# Fitting a helical minibinder to a DUF4468 protein

A binder for this site on the DUF4468 domain-containing protein from Aureispira has to cover nonpolar side chains while also satisfying the charges and backbone groups around them. Burying the former is generally favorable, but taking water from the latter is costly unless a new partner replaces it.

Target sequence: MKFIFVFTALLLLQQTIHAQNSDYVIDINDRKIYGTVILNTPAINSSQISFKDQSGVVKKYRPDEIKSWSRGNLIYETKFYALGKRKGFSVFMLRLTPERGKCHLYEYYNTSGDMGYTQTFLEKDKKMTEVDYGRFRKQMAEYFKDNKELSEAISKKKYKKRDLLTIIELYNEWREYLWK

Starting binder, a 94-residue helical design: MKKKVSERDERLFFRVKKGFAQVKRIVKQGEGVDDENIIRFLKQLERRLERMLERAKKSGDDDPEYIKDVIELLIEVRDFRVSVEERAKRRRRR

Structure prediction before any mutation:
């Protein structure tokens, strides 16, 4: 009974801490600035955000003006988008993986065509590679081939498209082990 | 011809599914979300799904799993939009 009361109190405290200004922007100089992020549609969030600083001033940031922003557990990072037919430009991509790790997963909501759509990217060693879901098994087995066991498991259909985060977590745990 | 239309709609279906997943993550952040823009975005996804369903029914496409998948997603998107509209009403009363 006493443990349940303490657990409930901790949950309430967590919600109070979460309600404080935990949102932030990371500027070009790697400074973290706390405030409030106002979220919008995926299309708008990929190209700008409204951020209210602690003095109450609201500013809009474009991707080339900051390195990253966060709302709650959502982390967006500025990336250079050069895939396709045009000269590249900076965009905000949603990072789906923890900050720690050698391989990251991003989503970008692309609005350059008649219809918006989500592109998925892997990043290792500062190189972005778009995920081709039509060739998922073959692409991922090749992409993660330095981990022979993981690559073979992917080839043998142990993992589906929805397991991509799990694949990345396994890969990152293995890579961290090697570097120790 | 029939195969070409089906492949186009399959790509569109996947795009709607991914867009819906992204907007669900956004709405789940709670306050500080532009609910009116979100509602408009969700209505656009519904319209796309409705057009896909209409095309499948008119073409005589006999792929019942595709039709089932489109209907299920349409219901899910529609229910989610209603929940966002209800949340927006509560916030206006405060």
């Amino acid at each position: 009974m006493k443990f349940i009361f303490v657990f409930t109190a901790l949950l309430l405290l967590q919600q109070t801490i979460h309600a404080q200004n935990s949102d932030y922007v990371i500027d070009i100089n790697d400074r973290k600035i706390y405030g409030t992020v106002i979220l919008n549609t995926p299309a708008i969030n990929s190209s700008q955000i409204s951020f209210k600083d602690q003095s109450g001033v609201v500013k809009k940031y474009r991707p080339d003006e900051i390195k990253s922003w966060s709302r709650g557990n959502l982390i967006y990072e500025t990336k250079f988008y050069a895939l396709g037919k045009r000269k590249g430009f900076s965009v905000f991509m949603l990072r789906l993986t923890p900050e720690r790790g050698k391989c990251h997963l991003y989503e970008y909501y692309n609005t350059s065509g008649d219809m918006g759509y989500t592109q998925t990217f892997l990043e290792k060693d500062k190189k972005m590679t778009e995920v081709d879901y039509g060739r998922f098994r073959k692409q991922m087995a090749e992409y993660f081939k330095d981990n022979k066991e993981l690559s073979e498991a992917i080839s043998k259909k142990k993992y589906k498209k929805r397991d991509l985060l799990t694949i990345i977590e396994l890969y990152n745990e293995w890579r961290e082990y090697l570097w120790k | 011809m029939k195969k070409k239309v089906s492949e186009r709609d399959e790509r569109l279906f996947f795009r709607v599914k991914k867009g819906f997943a992204q907007v669900k993550r956004i709405v789940k952040q709670g306050e500080g979300v532009d609910d009116e823009n979100i509602i408009r975005f969700l209505k656009q996804l519904e319209r796309r799904l409705e057009r896909m369903l209409e095309r499948a029914k008119k073409s005589g496409d006999d792929d019942p799993e595709y039709i089932k998948d489109v209907i299920e997603l349409l219901i899910e998107v529609r229910d989610f939009r209603v929940s966002v509209e209800e949340r927006a009403k509560r916030r206006r009363r405060r």

All structures and changes in binding described here came from computation, and none was checked by experiment. Each variant was compared with its parent, the best design up to that point.

## The first helix

R15S/K18E was predicted to be harmless. Binder Arg15 had rested against target Tyr117, whereas serine hydrogen-bonded to the backbone of target Gly116. Glu18 gave up the lysine's salt bridge to target Glu107 but hydrogen-bonded to target Thr118, and binder Arg8 paired with target Asp114. The new polar contacts may have offset the losses. The starting design remained the parent.

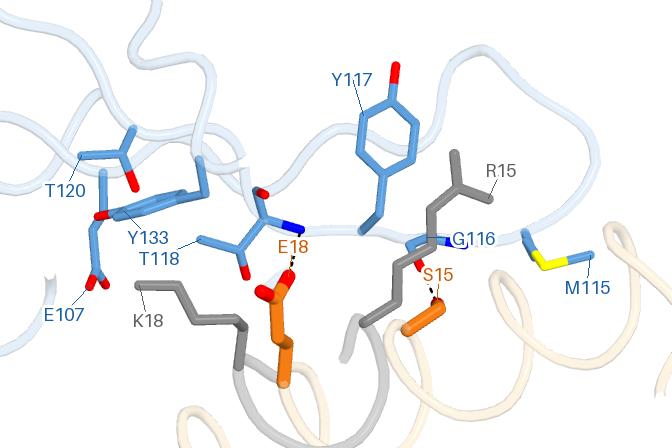
R15S/K18E near target Glu107, Gly116, Tyr117 and Thr118, with old side chains gray, new ones orange and target residues blue. Only one of the repeated predictions is pictured each time, with dashes for its possible hydrogen bonds; the description keeps to bonds found in a majority of the models.

Q22M/V23F was predicted to be very harmful and was discarded. In the parent, both positions touched target Pro42, and Gln22 also met target Tyr109 and hydrogen-bonded to Glu107 and Thr118. The variant could not be placed reliably on the target. Crowding around the proline was a plausible cause, although neither substitution was tested alone.

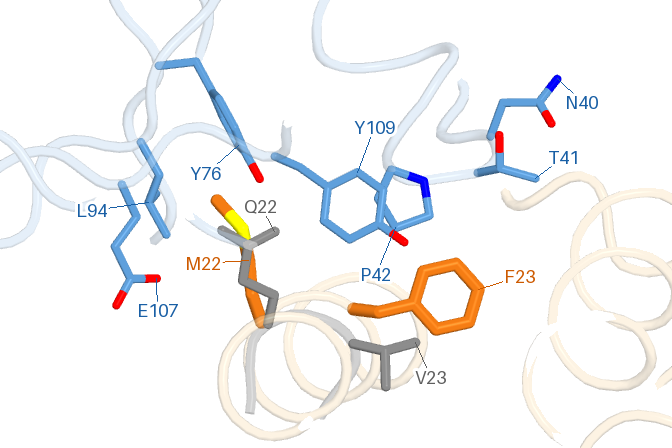
Q22M/V23F beside target Pro42, Glu107 and Tyr109.

K18Q/Q29A left predicted binding essentially unchanged and was not kept. Gln18 stayed against target Thr118 without the salt bridge. Binder Gln29 had lain across target Leu39, Arg71 and Leu74, hydrogen-bonding to Asn73 and, through its backbone, to Arg71. Alanine retained only the Leu74 contact, suggesting that the rest of this network added little net benefit.

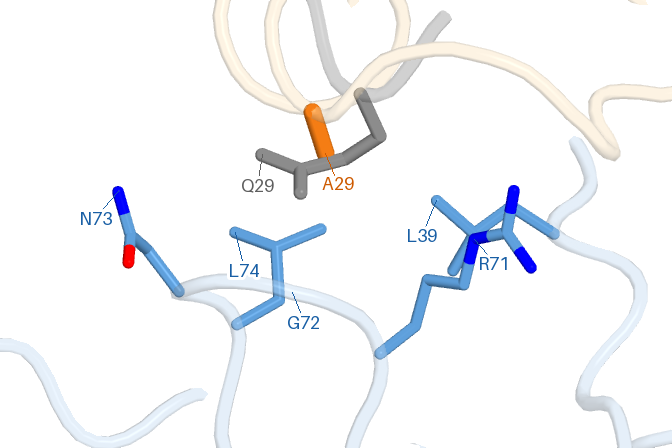
Q29A among target Leu39, Arg71, Asn73 and Leu74.

With Q29I alone, the binder was predicted to bind more weakly, so glutamine stayed. Isoleucine preserved the contacts with target Leu39, Arg71 and Leu74 but lost both hydrogen bonds. Alanine had lacked those bonds too, so their absence was an incomplete explanation. A bulky, branched side chain may have fitted poorly or shielded polar groups without satisfying them.

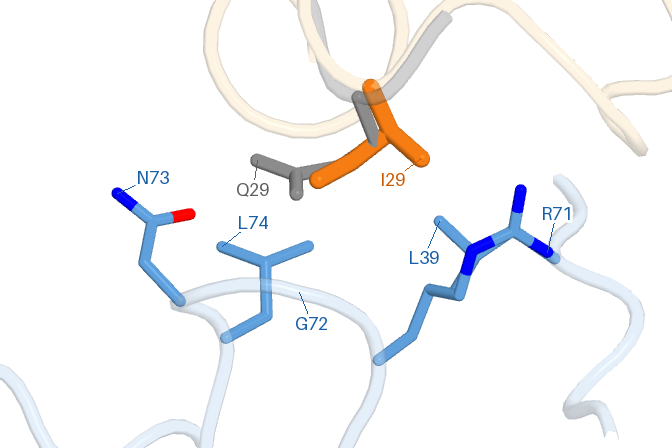
Q29I facing target Leu39, Arg71, Asn73 and Leu74.

## The first helix and the loop after it

R15Y/D34E was predicted to be helpful and became the parent. Tyr15 lay against target Tyr117 as arginine had, now pairing two aromatic rings. In the binder's loop, Glu34 kept the backbone hydrogen bond to target Leu39 and the contact with Asn40, but exchanged a hydrogen bond to Asn40 for contact with target Ile38. Either the ring or the longer acidic side chain could have supplied the gain.

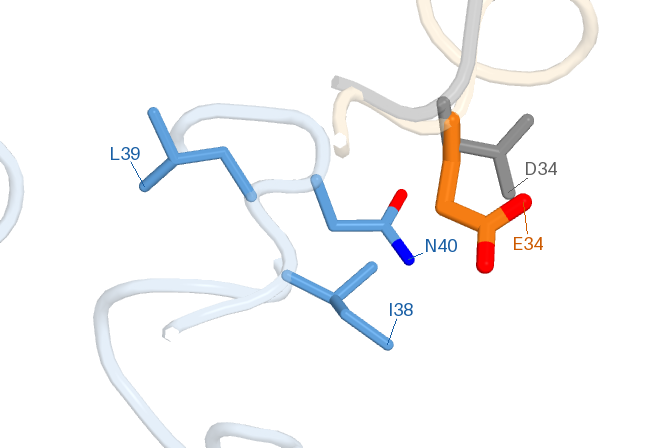
D34E alongside target Ile38, Leu39 and Asn40.

For K18G/V33I, the prediction was no real change, and the parent stood. Gly18 lost the salt bridge to target Glu107 and hardly reached Thr118, while Ile33 only grazed the target Leu39 that valine had contacted. Elsewhere, binder Gln22 gained contacts with target Tyr109 and Thr118, and binder Arg48 lost a hydrogen bond to target Gly116. Once again, the Lys18 salt bridge appeared dispensable.

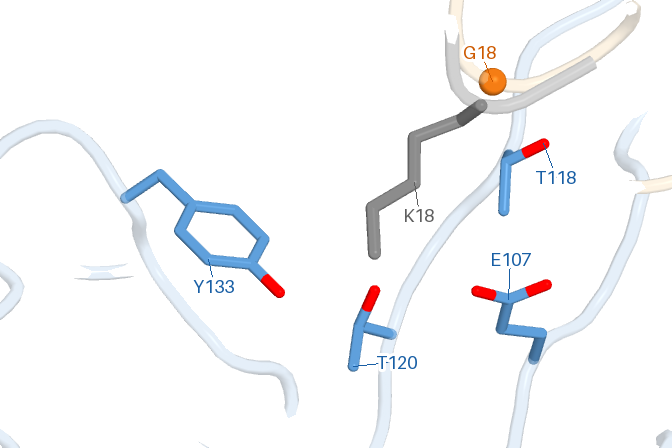
K18G opposite target Glu107 and Thr118.

The single substitution G19F was predicted to make the design bind more tightly, and it was carried forward. Glycine had scarcely reached target Pro42 and Thr118. The phenyl ring contacted both, along with Tyr109, Gly116 and Tyr117, apparently filling a vacant space with nonpolar surface. Replacing glycine may also have steadied the helix.

Neighboring binder residues adjusted. Tyr15 reached target Thr118, and Gln22 met target Tyr109 and moved its hydrogen bond from Glu107 to Tyr76. The gain came even though Arg25 lost its salt bridge to target Glu107 and Phe41 lost contact with target Tyr109.

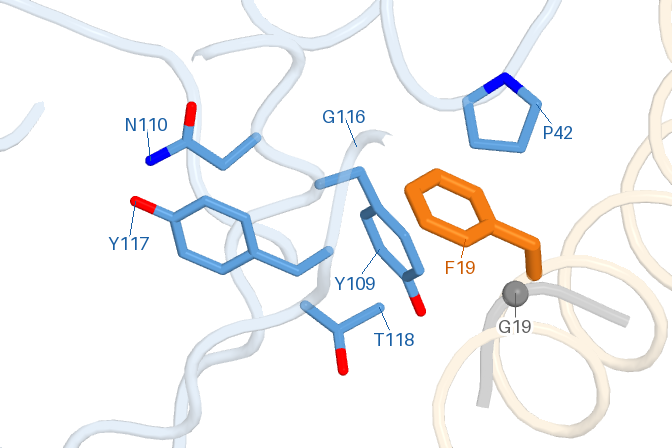
G19F amid target Pro42, Tyr109, Gly116, Tyr117 and Thr118.

L12E/Q22A was predicted to be helpful and joined the parent. Glu12 largely gave up the leucine's contact with target Met115. Ala22 still touched target Pro42 and Tyr109, without the hydrogen bond to Tyr76. Meanwhile, binder Arg25 regained its salt bridge to target Glu107, and binder Arg48 again bonded to the backbone of target Gly116. A small, helix-favoring residue may have eased the fit beside Phe19, though its effect could not be separated from that of Glu12.

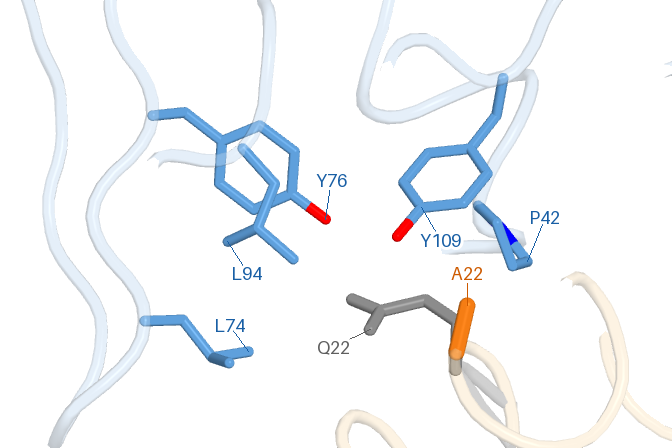
Q22A next to target Pro42, Tyr76 and Tyr109.

## The third helix

K68R/R90E made no appreciable difference to predicted binding and was set aside. Neither binder position touched the target consistently before or after, which probably explained why even a charge reversal was tolerated.

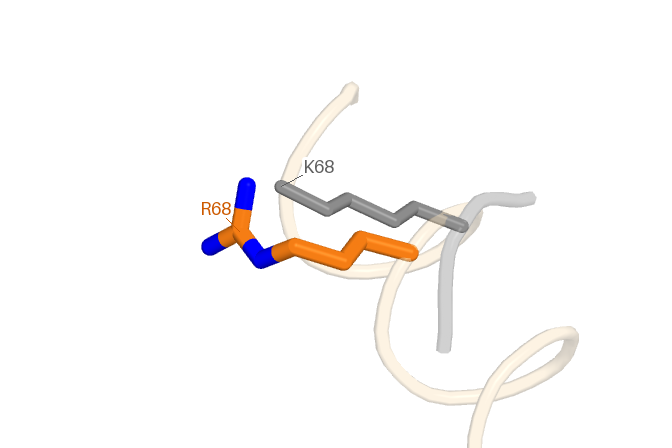
K68R on the binder, with no target residue near enough to show.

K89E was predicted to be harmless but offered no reason to change the parent. Neither lysine nor glutamate made a lasting contact with the target, so the charge here seemed unimportant to the interface.

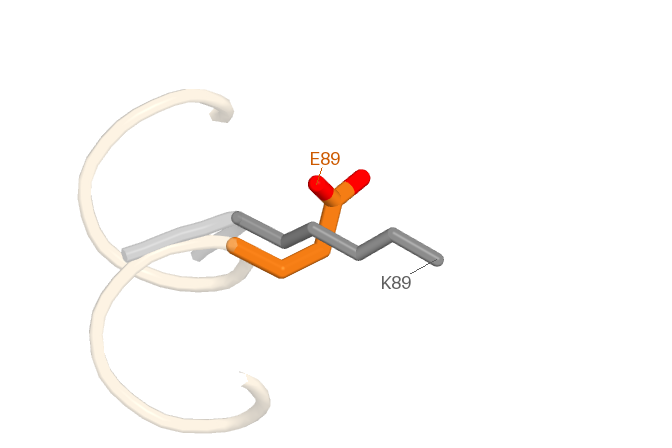
K89E on the binder, with no target residue within drawing range.

## The loop and the helices around it

E31Y/I38Y was predicted to bind far more weakly and was dropped. In the parent, the backbone of Glu31 hydrogen-bonded to target Arg71, and Ile38 on the second helix sat against target Thr41. No dependable bound arrangement emerged for the variant. Either large ring might have displaced the loop or the helix, but there were no contacts to settle the question.

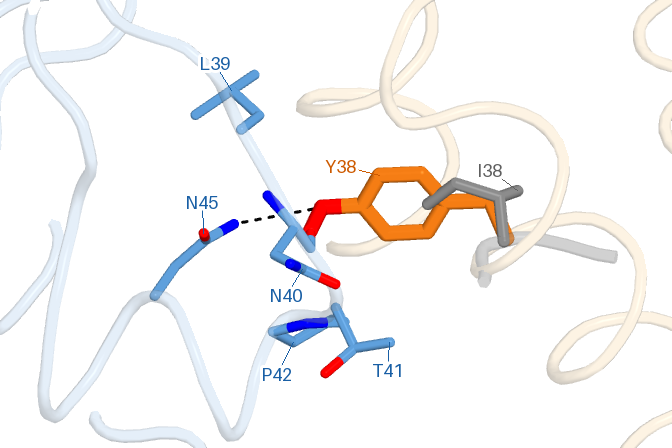
I38Y near target Asn40, Thr41, Pro42 and Asn45.

Weaker binding was predicted for E31T/V33K, which was not adopted. Thr31 lost the backbone hydrogen bond to target Arg71, and Lys33 abandoned the valine's contact with target Leu39. Binder Gln29 also pulled away from both residues and shifted its hydrogen bond to the backbone of target Asn73. A charged side chain is a poor partner for leucine, but either substitution could have unsettled the loop.

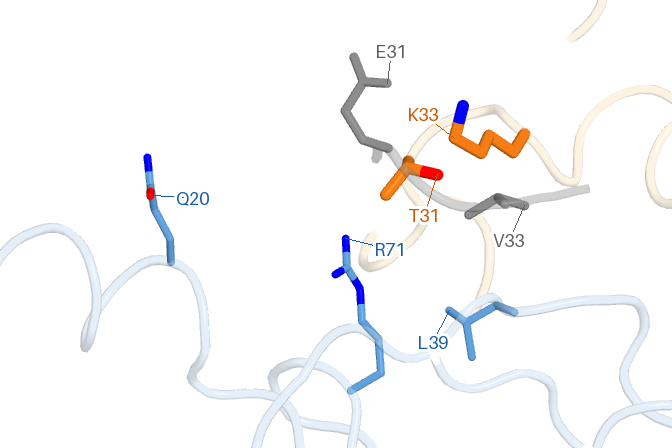
E31T/V33K by target Leu39 and Arg71.

E72K/S83I was predicted to be neutral, leaving the parent in place. Both positions lay on the third helix, without persistent target contacts in either design. The backbone hydrogen bond from binder Gly32 to target Arg71 disappeared at no evident cost.

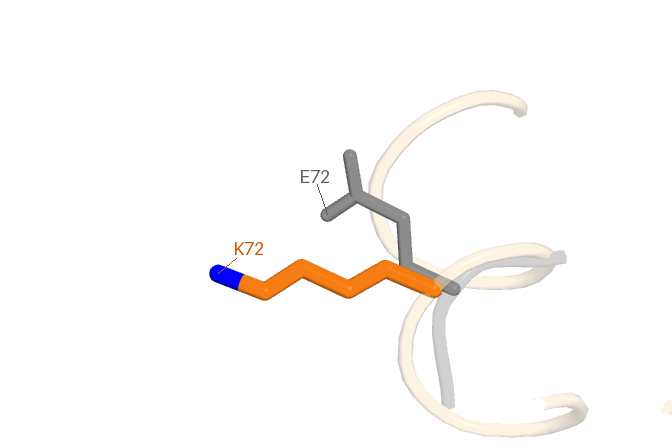
E72K on the binder, with no target residue close enough to appear.

V33F was predicted to be harmful, and valine was retained. Phenylalanine still contacted target Leu39, but binder Gly32 lost its bond to target Arg71, and binder Gln29 switched its bond to the backbone of target Asn73. The Gly32 bond had just proved expendable, so its loss hardly explained the result. The ring may have been too bulky for a spot that accommodated valine and isoleucine.

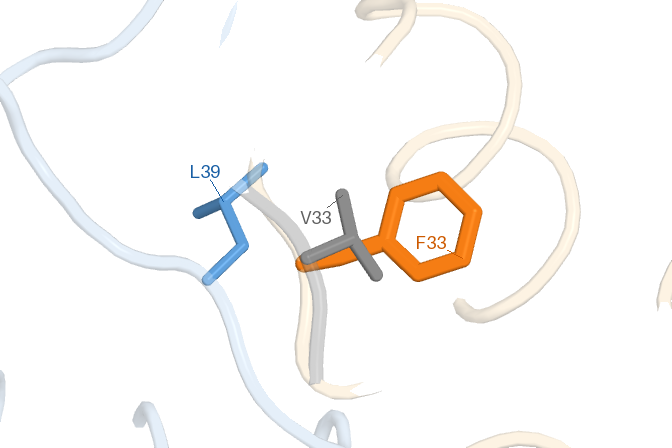
V33F against target Leu39.

## The face opposite target Tyr117

Y15L/F19R was predicted to bind much more weakly and was rejected. It removed the tyrosine that covered target Tyr117 and Thr118, along with the phenylalanine that reached from Pro42 to Thr118. The resulting complex was too uncertain to interpret. Putting a charge where a phenyl ring had helped was a likely cause, though Leu15 may have contributed.

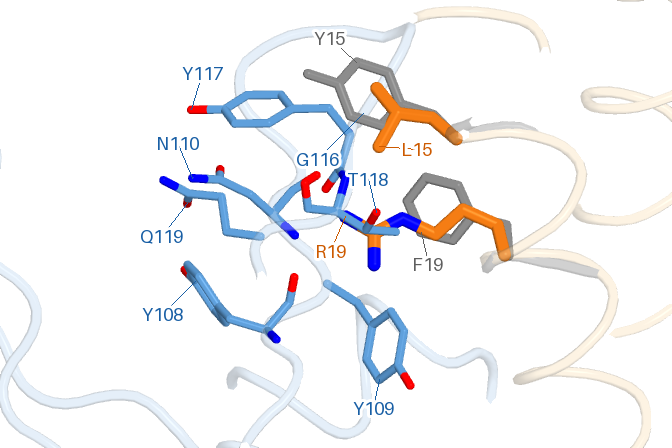
Y15L/F19R laid onto the parent's pose, near target Tyr109, Gly116, Tyr117 and Thr118.

A large loss of binding was predicted for Y15K/I38T, so the parent was kept. Lys15 still met target Tyr117 but not Thr118, and Thr38 only brushed target Thr41. Binder Glu34 lost target Ile38, binder Phe41 lost target Pro42, and binder Arg48 lost its bond to the backbone of target Met115. New contacts from binder Phe19 to target Thr118 and binder Arg25 to target Leu94 did not compensate. Both substitutions reduced nonpolar surface and may have loosened the two helices, but their shares were unknown.

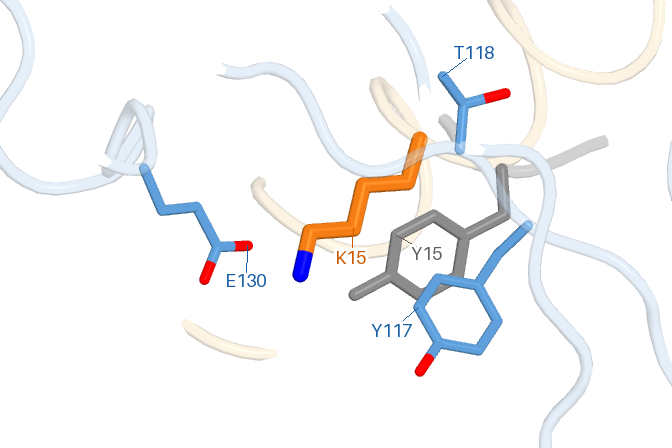
Y15K beside target Tyr117 and Thr118.

## The interface as a whole

The best design carried L12E/R15Y/G19F/Q22A/D34E. It had a confidently modelled interface and was predicted to bind far more tightly than the starting design.

Final sequence: MKKKVSERDEREFFYVKKFFAAVKRIVKQGEGVEDENIIRFLKQLERRLERMLERAKKSGDDDPEYIKDVIELLIEVRDFRVSVEERAKRRRRR

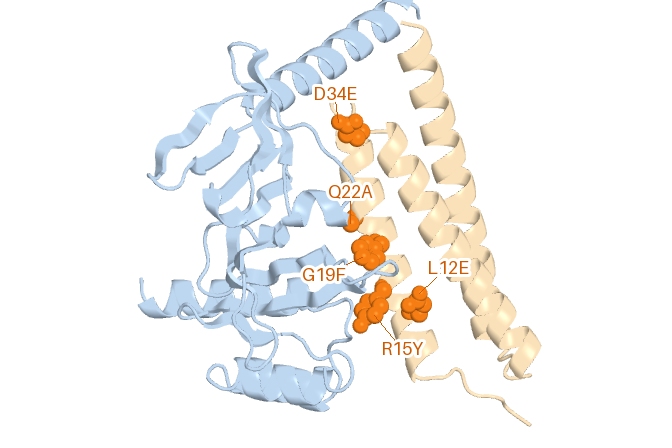
The final complex, with the target pale blue, the binder pale orange and side chains that differ from the start as orange spheres.

The predictions favored aromatic coverage of the target surface formed by Pro42, Tyr109 and Gly116 through Thr118. Binder Phe19 had the clearest support, as a helpful substitution made alone. Tyr15 beside it and a small Ala22 were also favored, as were Glu12 and Glu34, although each arrived in a pair.

Around target Leu39 and Arg71, the models favored a compact aliphatic residue at binder position 33, glutamine or alanine over isoleucine at 29, and a loop backbone able to hydrogen-bond to the target. Binder Val23, Ile26, Ile38 and Phe41 provided nonpolar contact around target Leu39, Thr41 and Pro42, with Arg25 and Arg48 adding polar links. Position 18 and the tested sites on the third helix were permissive.

The predictions argued against Ile29 and Phe33 individually. On the less certain evidence of paired substitutions, they also discouraged bulk at binder positions 22 and 23, a positive charge at 19 or 33, and replacing Tyr15, Glu31 or Ile38.